# A helical minibinder against the sulfur carrier protein ThiS

ThiS is a small protein that carries sulfur for bacterial thiamine biosynthesis. The target here is ThiS from Verrucomicrobiota, and the sequence used may cover only one domain of the protein.

Target sequence: MRPPVIPHPTSAFPPIPAPATLPRVETPSTPTTIQANGQSIPVTFPCTLEAFLQARHLPPRSVVVEHNGQAVAPSEFHARPLAPGDRLEIVRIVAGG

The site spans several strands and their adjoining loops. The target's V64, V91 and I93 offer a nonpolar surface, with the acidic E66 beside it. Around them lie R61, the segment from G69 to P74, and the C-terminal tail.

The binder is a helical protein of 80 residues, with this starting sequence: PSLAERVAASFRRNARQLAEVPGAPPEAFRALARAERRFERSGRDPWRGLVELFRLENFLRSRGIVLDSDAAEIYRRELQ

A model of the two together, with the target as the first chain:
Amino acid sequence: MRPPVIPHPTSAFPPIPAPATLPRVETPSTPTTIQANGQSIPVTFPCTLEAFLQARHLPPRSVVVEHNGQAVAPSEFHARPLAPGDRLEIVRIVAGG
Amino acid sequence: PSLAERVAASFRRNARQLAEVPGAPPEAFRALARAERRFERSGRDPWRGLVELFRLENFLRSRGIVLDSDAAEIYRRELQ
Repeated sequence: MRPPVIPHPTSAFPPIPAPATLPRVETPSTPTTIQANGQSIPVTFPCTLEAFLQARHLPPRSVVVEHNGQAVAPSEFHARPLAPGDRLEIVRIVAGG
Repeated sequence: PSLAERVAASFRRNARQLAEVPGAPPEAFRALARAERRFERSGRDPWRGLVELFRLENFLRSRGIVLDSDAAEIYRRELQ
């Protein structure tokens, strides 16, 4: 007389409780966008600040720019690299004279 | 004068003109004070000052206040 078949599991394994106090540092997601004046804009990298402005039809001489909280001299626009997730504030120059 | 000194003078020029605007609302004077404070806190970084000057001018224009500002001329001379 053969022994009976091996009994199969009758329940899923019990849940392993995750400690609620374990800090979770999320791996940074680096989107392929930058934030300009509060709007997310897709950008192909590498990209300079000057190239970004020109692609948006903003002549570099017509704007002042804050990049990640730093005011940028216009002589630096051509060499200033942008990175995914960067923040730009772009202010148009309104000539008074 | 240095670029920072020209920017500081531009803030004083704007302050004098705003004081002459009849019925200028209190938020115009607060915006000017905030802009100048940010320039000073930056250690008078002239590019910070120009950003704040143009923000101030755009704000004032939205309130119907147009100053005879020299900020665009200051910026243009630096592009030379």

Its third helix supplies most of the initial contacts, through W47, R48, V51, F54, R55 and R61, while its fourth adds Y75 and L79. All structures and outcomes described here are computed predictions, untested by experiment. Each mutant is made from, and compared with, the best design so far, called the working design, and its mutations are carried forward only if they improve on it.

## The third helix and the target's nonpolar strands

The binder mutation V51I is predicted to leave binding about the same. In the third helix, V51 rests against the target's V64, and the longer isoleucine also reaches the target's E66 and A71. There appears to be room for an extra methyl group but little reward for it, and the valine stays.

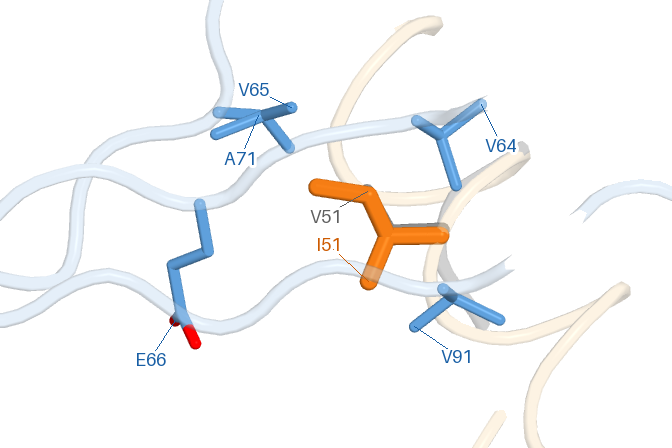
V51I, with the old side chain in gray, the new one in orange, and target residues including V64, E66 and A71 in blue. In every panel, a dashed line is a polar contact in that particular model; some don't hold up in repeat predictions, and the text doesn't count them.

F54Y, one turn along the helix, is predicted to weaken binding. The phenylalanine lies against the target's V64 and I93, whereas the tyrosine mutant cannot be placed reliably on the target. The added hydroxyl may be costly to bury among nonpolar side chains that offer it no hydrogen bond.

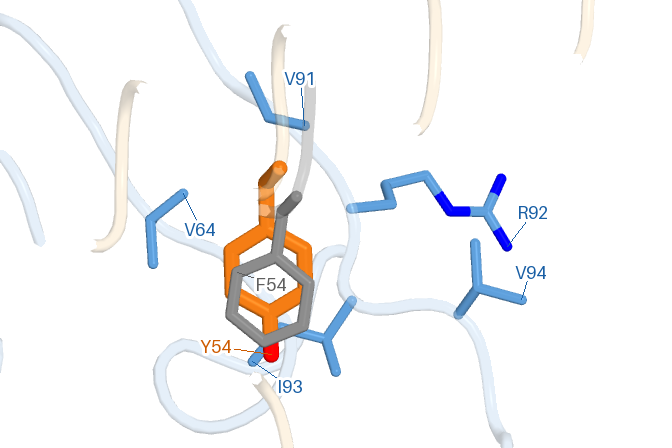
F54Y beside the target's V64, V91, I93 and V94.

With D45N, predicted binding is essentially unchanged. D45, in the loop before the third helix, only grazes the target's A71, and the asparagine makes no lasting contact. The negative charge seems to matter little here, and the working design keeps its aspartate.

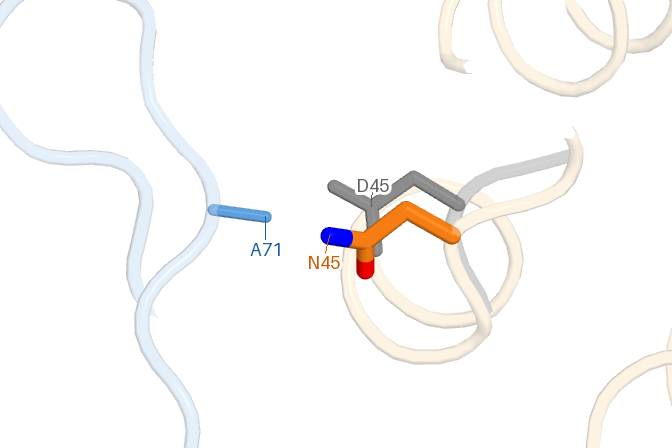
D45N and the target's A71.

The F54W mutant is a far poorer predicted binder. Where phenylalanine fits against the target's V64 and I93, tryptophan leaves the complex without a dependable arrangement. Its double ring is probably too large for the space, which suggests that being aromatic is not enough at this position.

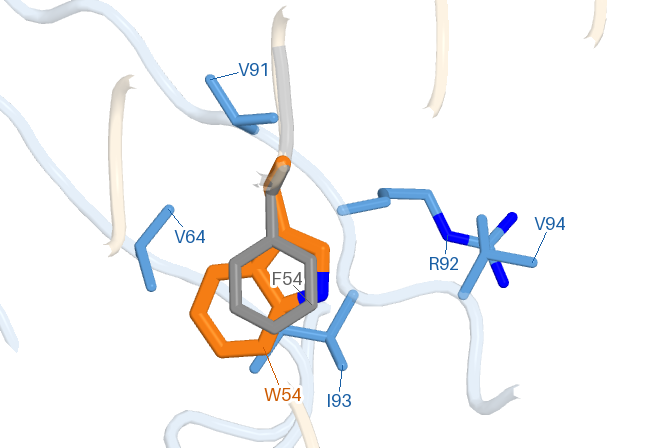
F54W laid onto the working design's pose, near the target's V64, V91, I93 and V94.

Together, D45S and L50E are predicted to diminish binding greatly. Both original residues make only glancing contact, D45 with the target's A71 and the third helix's L50 with the target's V64, yet the mutant has no clear binding mode. A carboxylate stripped of water beside that valine is a plausible cause, although the two mutations cannot be separated here.

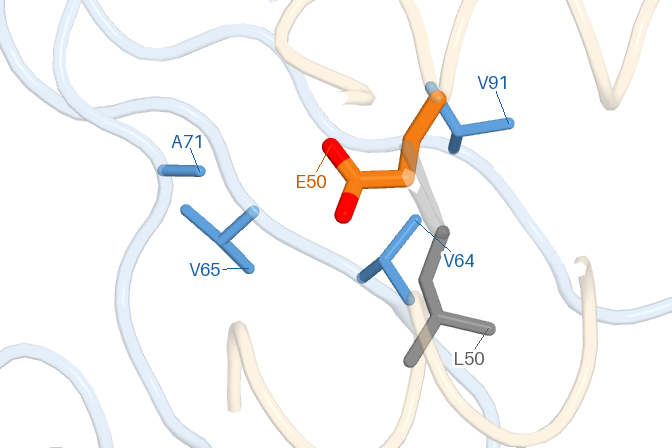
L50E laid onto the working design's pose, with the target's V64, V65, A71 and V91.

## The fourth helix and the surface around the target's P74

Y75D is predicted to weaken binding severely. From the fourth helix, the tyrosine spreads across the target's R61, V64, P74 and I93 and hydrogen bonds to the backbone of its V63. No reliable complex emerges with aspartate. Although an acid might in principle pair with the target's R61, it is probably too short and too polar for this largely nonpolar surface.

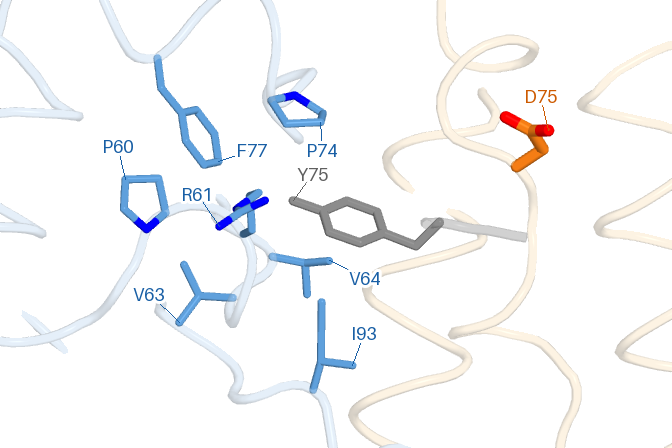
Y75D laid onto the working design's pose, among target residues including R61, V63, V64, P74 and I93.

## The third helix and its leading loop, opposite the target's V64 and E66

R55M gives a poorer predicted binder. The arginine, in the third helix, forms a salt bridge with the target's E66, and the mutant's position on the target is uncertain. Methionine is also long and flexible but carries no charge, so the missing ion pair is the likely explanation.

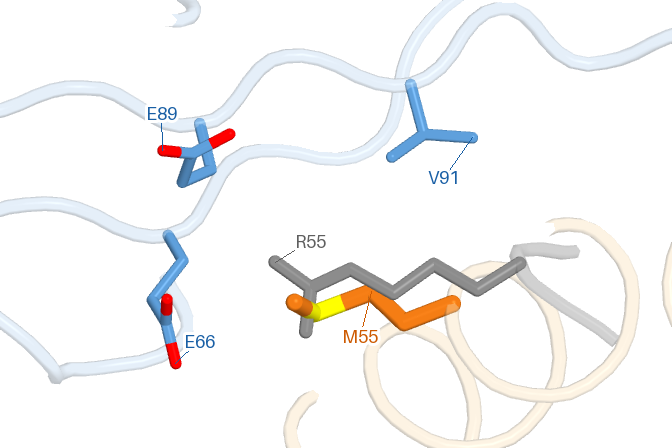
R55M with the target's E66, E89 and V91.

The loop mutation D45P is predicted to diminish binding. The aspartate's light touch on the target's A71 hardly explains why the proline mutant fails to dock convincingly. Since asparagine is tolerated here, the cause may lie in the backbone, which proline constrains just ahead of the third helix.

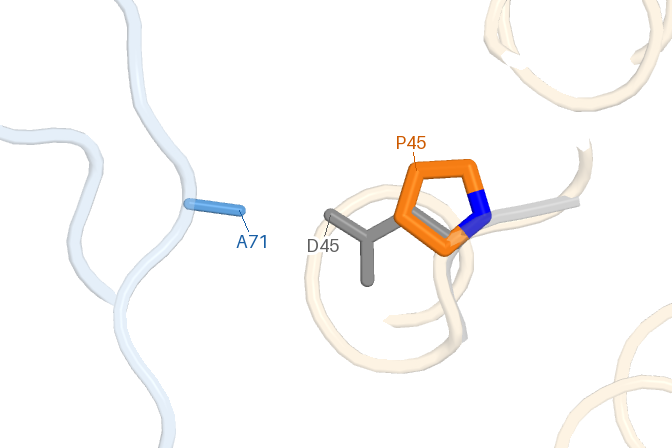
D45P laid onto the working design's pose, beside the target's A71.

R55L is predicted to weaken binding. Leucine suits a helix but cannot reproduce the salt bridge to the target's E66, and the modelled complex is poorly defined. That methionine and leucine fare alike suggests that this acidic part of the target, which also includes E89, prefers a positive partner to a nonpolar one.

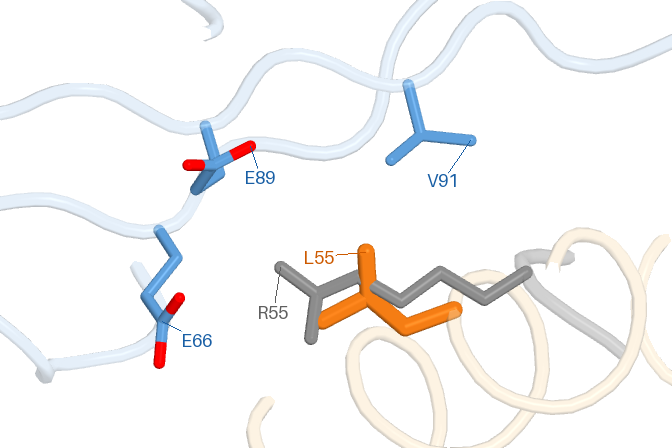
R55L opposite the target's E66, E89 and V91.

The double mutant carrying D45N and F54L is a much poorer predicted binder. D45 originally skims the target's A71 and F54 covers its V64 and I93, but no trustworthy contacts can be assigned after the change. Because D45N alone makes little difference, F54L is the probable cause. Leucine is nonpolar too, but its smaller, branched side chain may not fill the space of a flat ring.

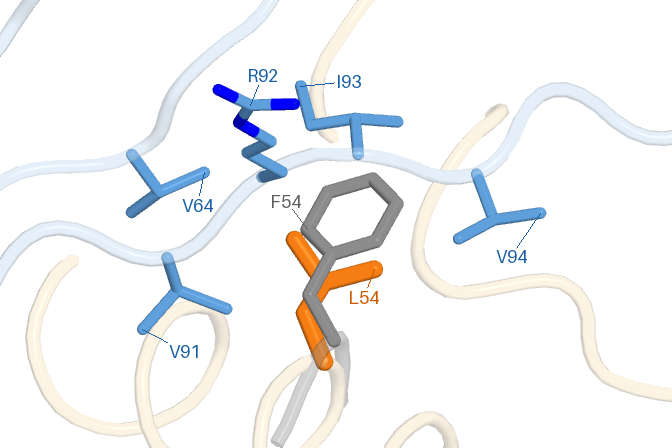
F54L near the target's V64, V91, I93 and V94.

V51A is predicted to diminish binding. Alanine lacks the branches with which valine meets the target's V64, and the mutant settles into no convincing orientation. Taken with the neutral result for isoleucine, this suggests that position 51 needs a minimum of nonpolar bulk, which valine already supplies.

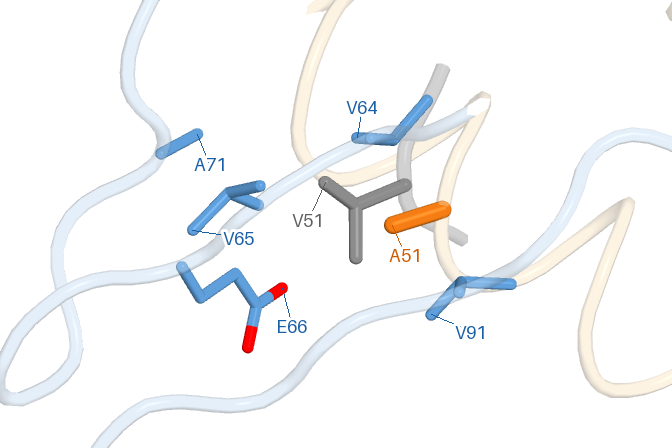
V51A with target residues including V64, E66 and A71.

R48Q is predicted to boost binding greatly. Near the start of the third helix, the arginine lies along the target's E66, forms a salt bridge with it, and hydrogen bonds to the backbone of the target's G69. Glutamine instead hydrogen bonds to E66 and to the backbone of the target's A71, against which it also nestles. The shorter side chain, whose amide can both donate and accept hydrogen bonds, may simply fit this spot better, and the binder's R55 remains available to balance the charge of E66. R48Q enters the working design.

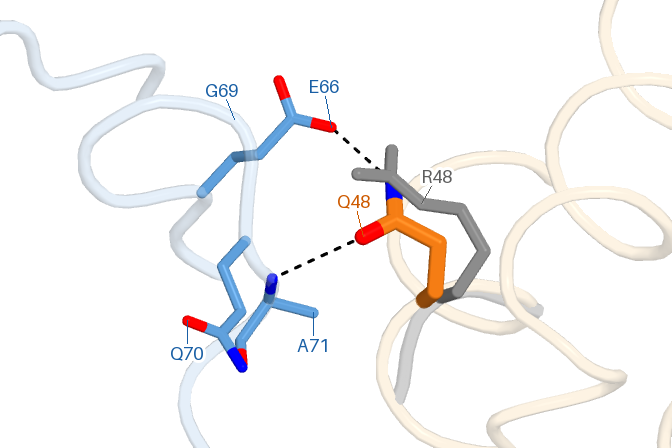
R48Q beside the target's E66, G69, Q70 and A71.

## The target's C-terminal tail

The pair E57N and S69G is predicted to strengthen binding. Neither E57, in the third helix, nor S69, in the loop after it, has a persistent contact with the target. In the mutant, N57 rests against the target's G97, and the binder's G69 brushes the target's G96 and G97.

Other binder residues engage the tail as well: F54 meets the target's G97, the binder's R61 hydrogen bonds to the backbone of the target's A95, and the binder's A71 forms a backbone hydrogen bond with the target's G96. Removing an acid may make the region more welcoming to the target's terminal carboxylate, and glycine may give the tail room. Neither mutation is tested alone, so the gain belongs to the pair, and both are carried forward.

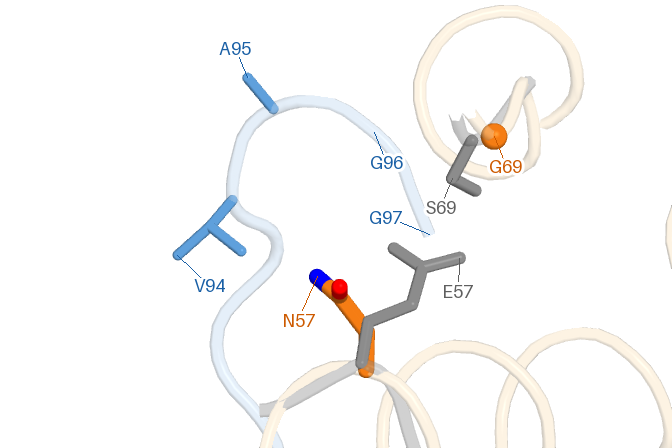
E57N and S69G with the target's V94, A95, G96 and G97.

N14E, in the first helix, yields a poorer predicted binder. In the working design N14 hydrogen bonds to the backbone of the target's G97, whereas glutamate holds no stable contact. The binder's F54 also loses touch with G97, and the binder's A71 loses its backbone hydrogen bonds to G96 and G97. New contacts from F54 to the target's V94, and from the binder's N58 to the backbone of the target's R92, evidently do not compensate. A reasonable inference is that the added acid repels the negatively charged end of the target chain.

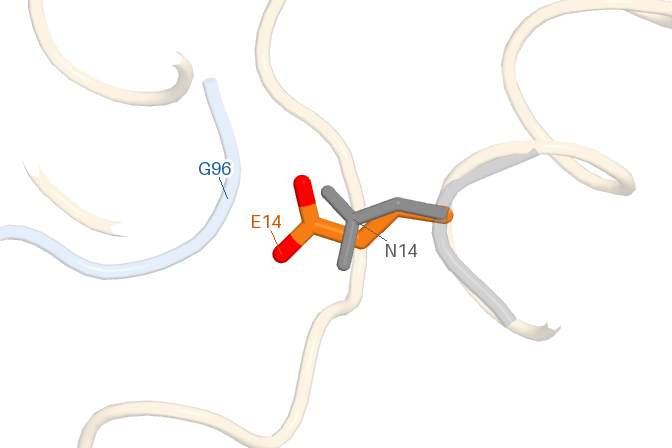
N14E and the target's G96, with the old binder laid onto the new pose.

## The side chains surrounding the target's V64

Combining V51P with F54T is predicted to weaken binding drastically. Both original residues sit against the target's V64, with F54 also touching its I93 and G97, and the mutant has no credible placement. Proline tends to disrupt a helix, and threonine offers much less nonpolar surface than phenylalanine. Either or both could be responsible.

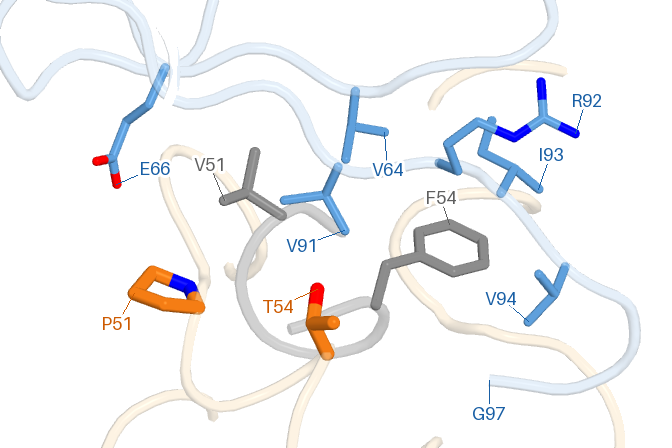
V51P and F54T laid onto the working design's pose, with target residues including V64, E66, I93 and G97.

The L50F mutant is a better predicted binder. Like the leucine, the phenylalanine only just reaches the target's V64, so its own contacts do not explain the gain. Elsewhere, the binder's N58 acquires a hydrogen bond to the backbone of the target's R92. The binder's A71 and A72 lose their backbone hydrogen bonds to the target's G96, and its Y75 loses the bond to the target's V63. The larger side chain may subtly alter how the helices sit against the target. L50F joins the working design.

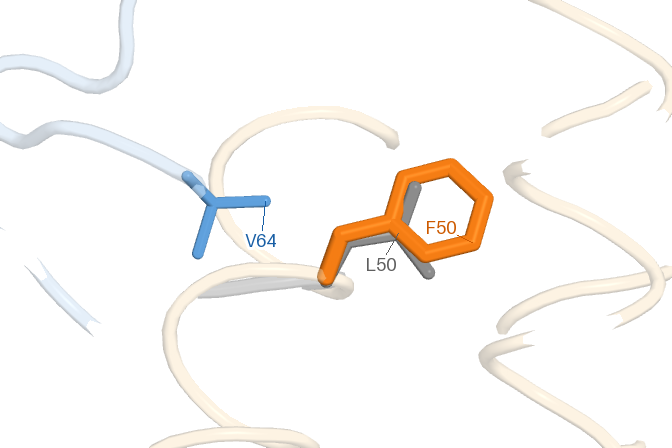
L50F next to the target's V64.

Y75V is predicted to leave binding much as it is. The tyrosine now contacts the target's V64, P74 and I93, of which valine retains only I93. The binder's W47 picks up contact with the target's V64, and F54 with its V91, while the binder's N58 and R61 lose their contacts with the target's R92 and V94, respectively. The contrast with Y75D suggests that nonpolar character matters more here than the ring itself, though the two mutations are made in different working designs. The tyrosine is retained.

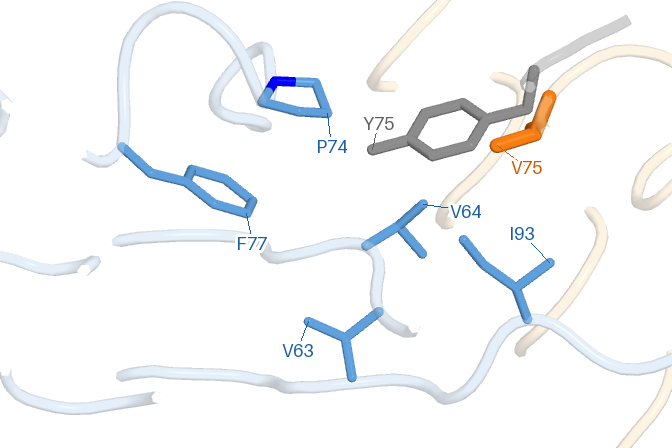
Y75V among the target's V63, V64, P74, F77 and I93.

F50R is predicted to diminish binding sharply. The phenylalanine has only marginal contact with the target's V64, but with arginine the binder can no longer be positioned with any certainty. A charge here may disturb the binder's own packing or sit badly at the edge of the nonpolar surface. Either reading also fits the earlier mutant containing L50E.

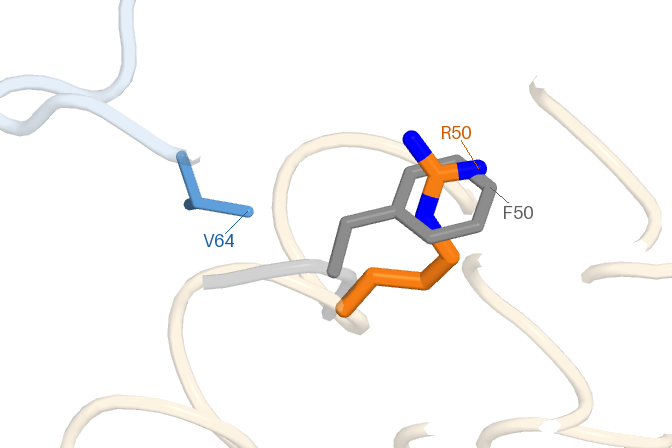
F50R next to the target's V64.

## The interface as a whole

The best design overall carries R48Q, L50F, E57N and S69G. It is a far better predicted binder than the starting design, and its interface is modelled with confidence.

Final sequence: PSLAERVAASFRRNARQLAEVPGAPPEAFRALARAERRFERSGRDPWQGFVELFRLNNFLRSRGIVLDGDAAEIYRRELQ

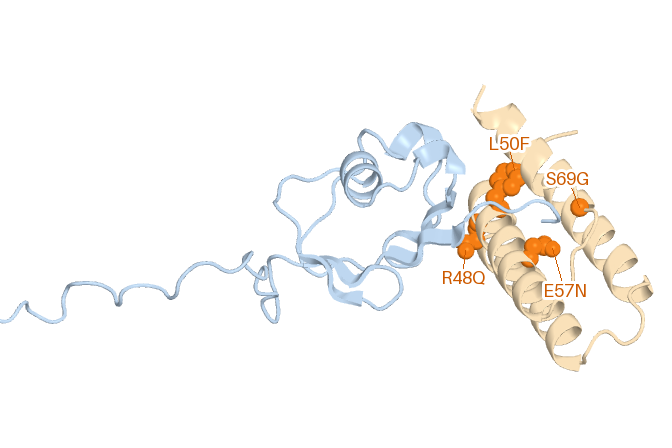
The whole final complex, with the target in pale blue, the binder in pale orange, and the side chains that differ from the start as orange spheres.

The predictions favor a binder that covers the target's V64 and I93 with nonpolar side chains of suitable size. Phenylalanine is preferred to every alternative tried at binder position 54, and valine or isoleucine serves at 51. Position 75 accepts tyrosine or valine, and position 50 does best with phenylalanine despite its faint contact. The binder's W47 and L79 extend this surface over the target's P74, although neither is varied.

Around the target's E66, the favored arrangement is glutamine at binder position 48, which also reaches the target's backbone, and arginine at 55 for the salt bridge. The target's tail is best accommodated by neutral partners and backbone hydrogen bonds, with asparagine at binder position 14 and the combination of asparagine at 57 and glycine at 69. The binder's N58 and R61 add hydrogen bonds to the target's backbone at R92 and A95.

On the binder, the predictions disfavor a charge at 50, an acid at 14 or 75, a nonpolar replacement at 55, alanine at 51, proline at 45, and a larger, smaller or more polar side chain at 54.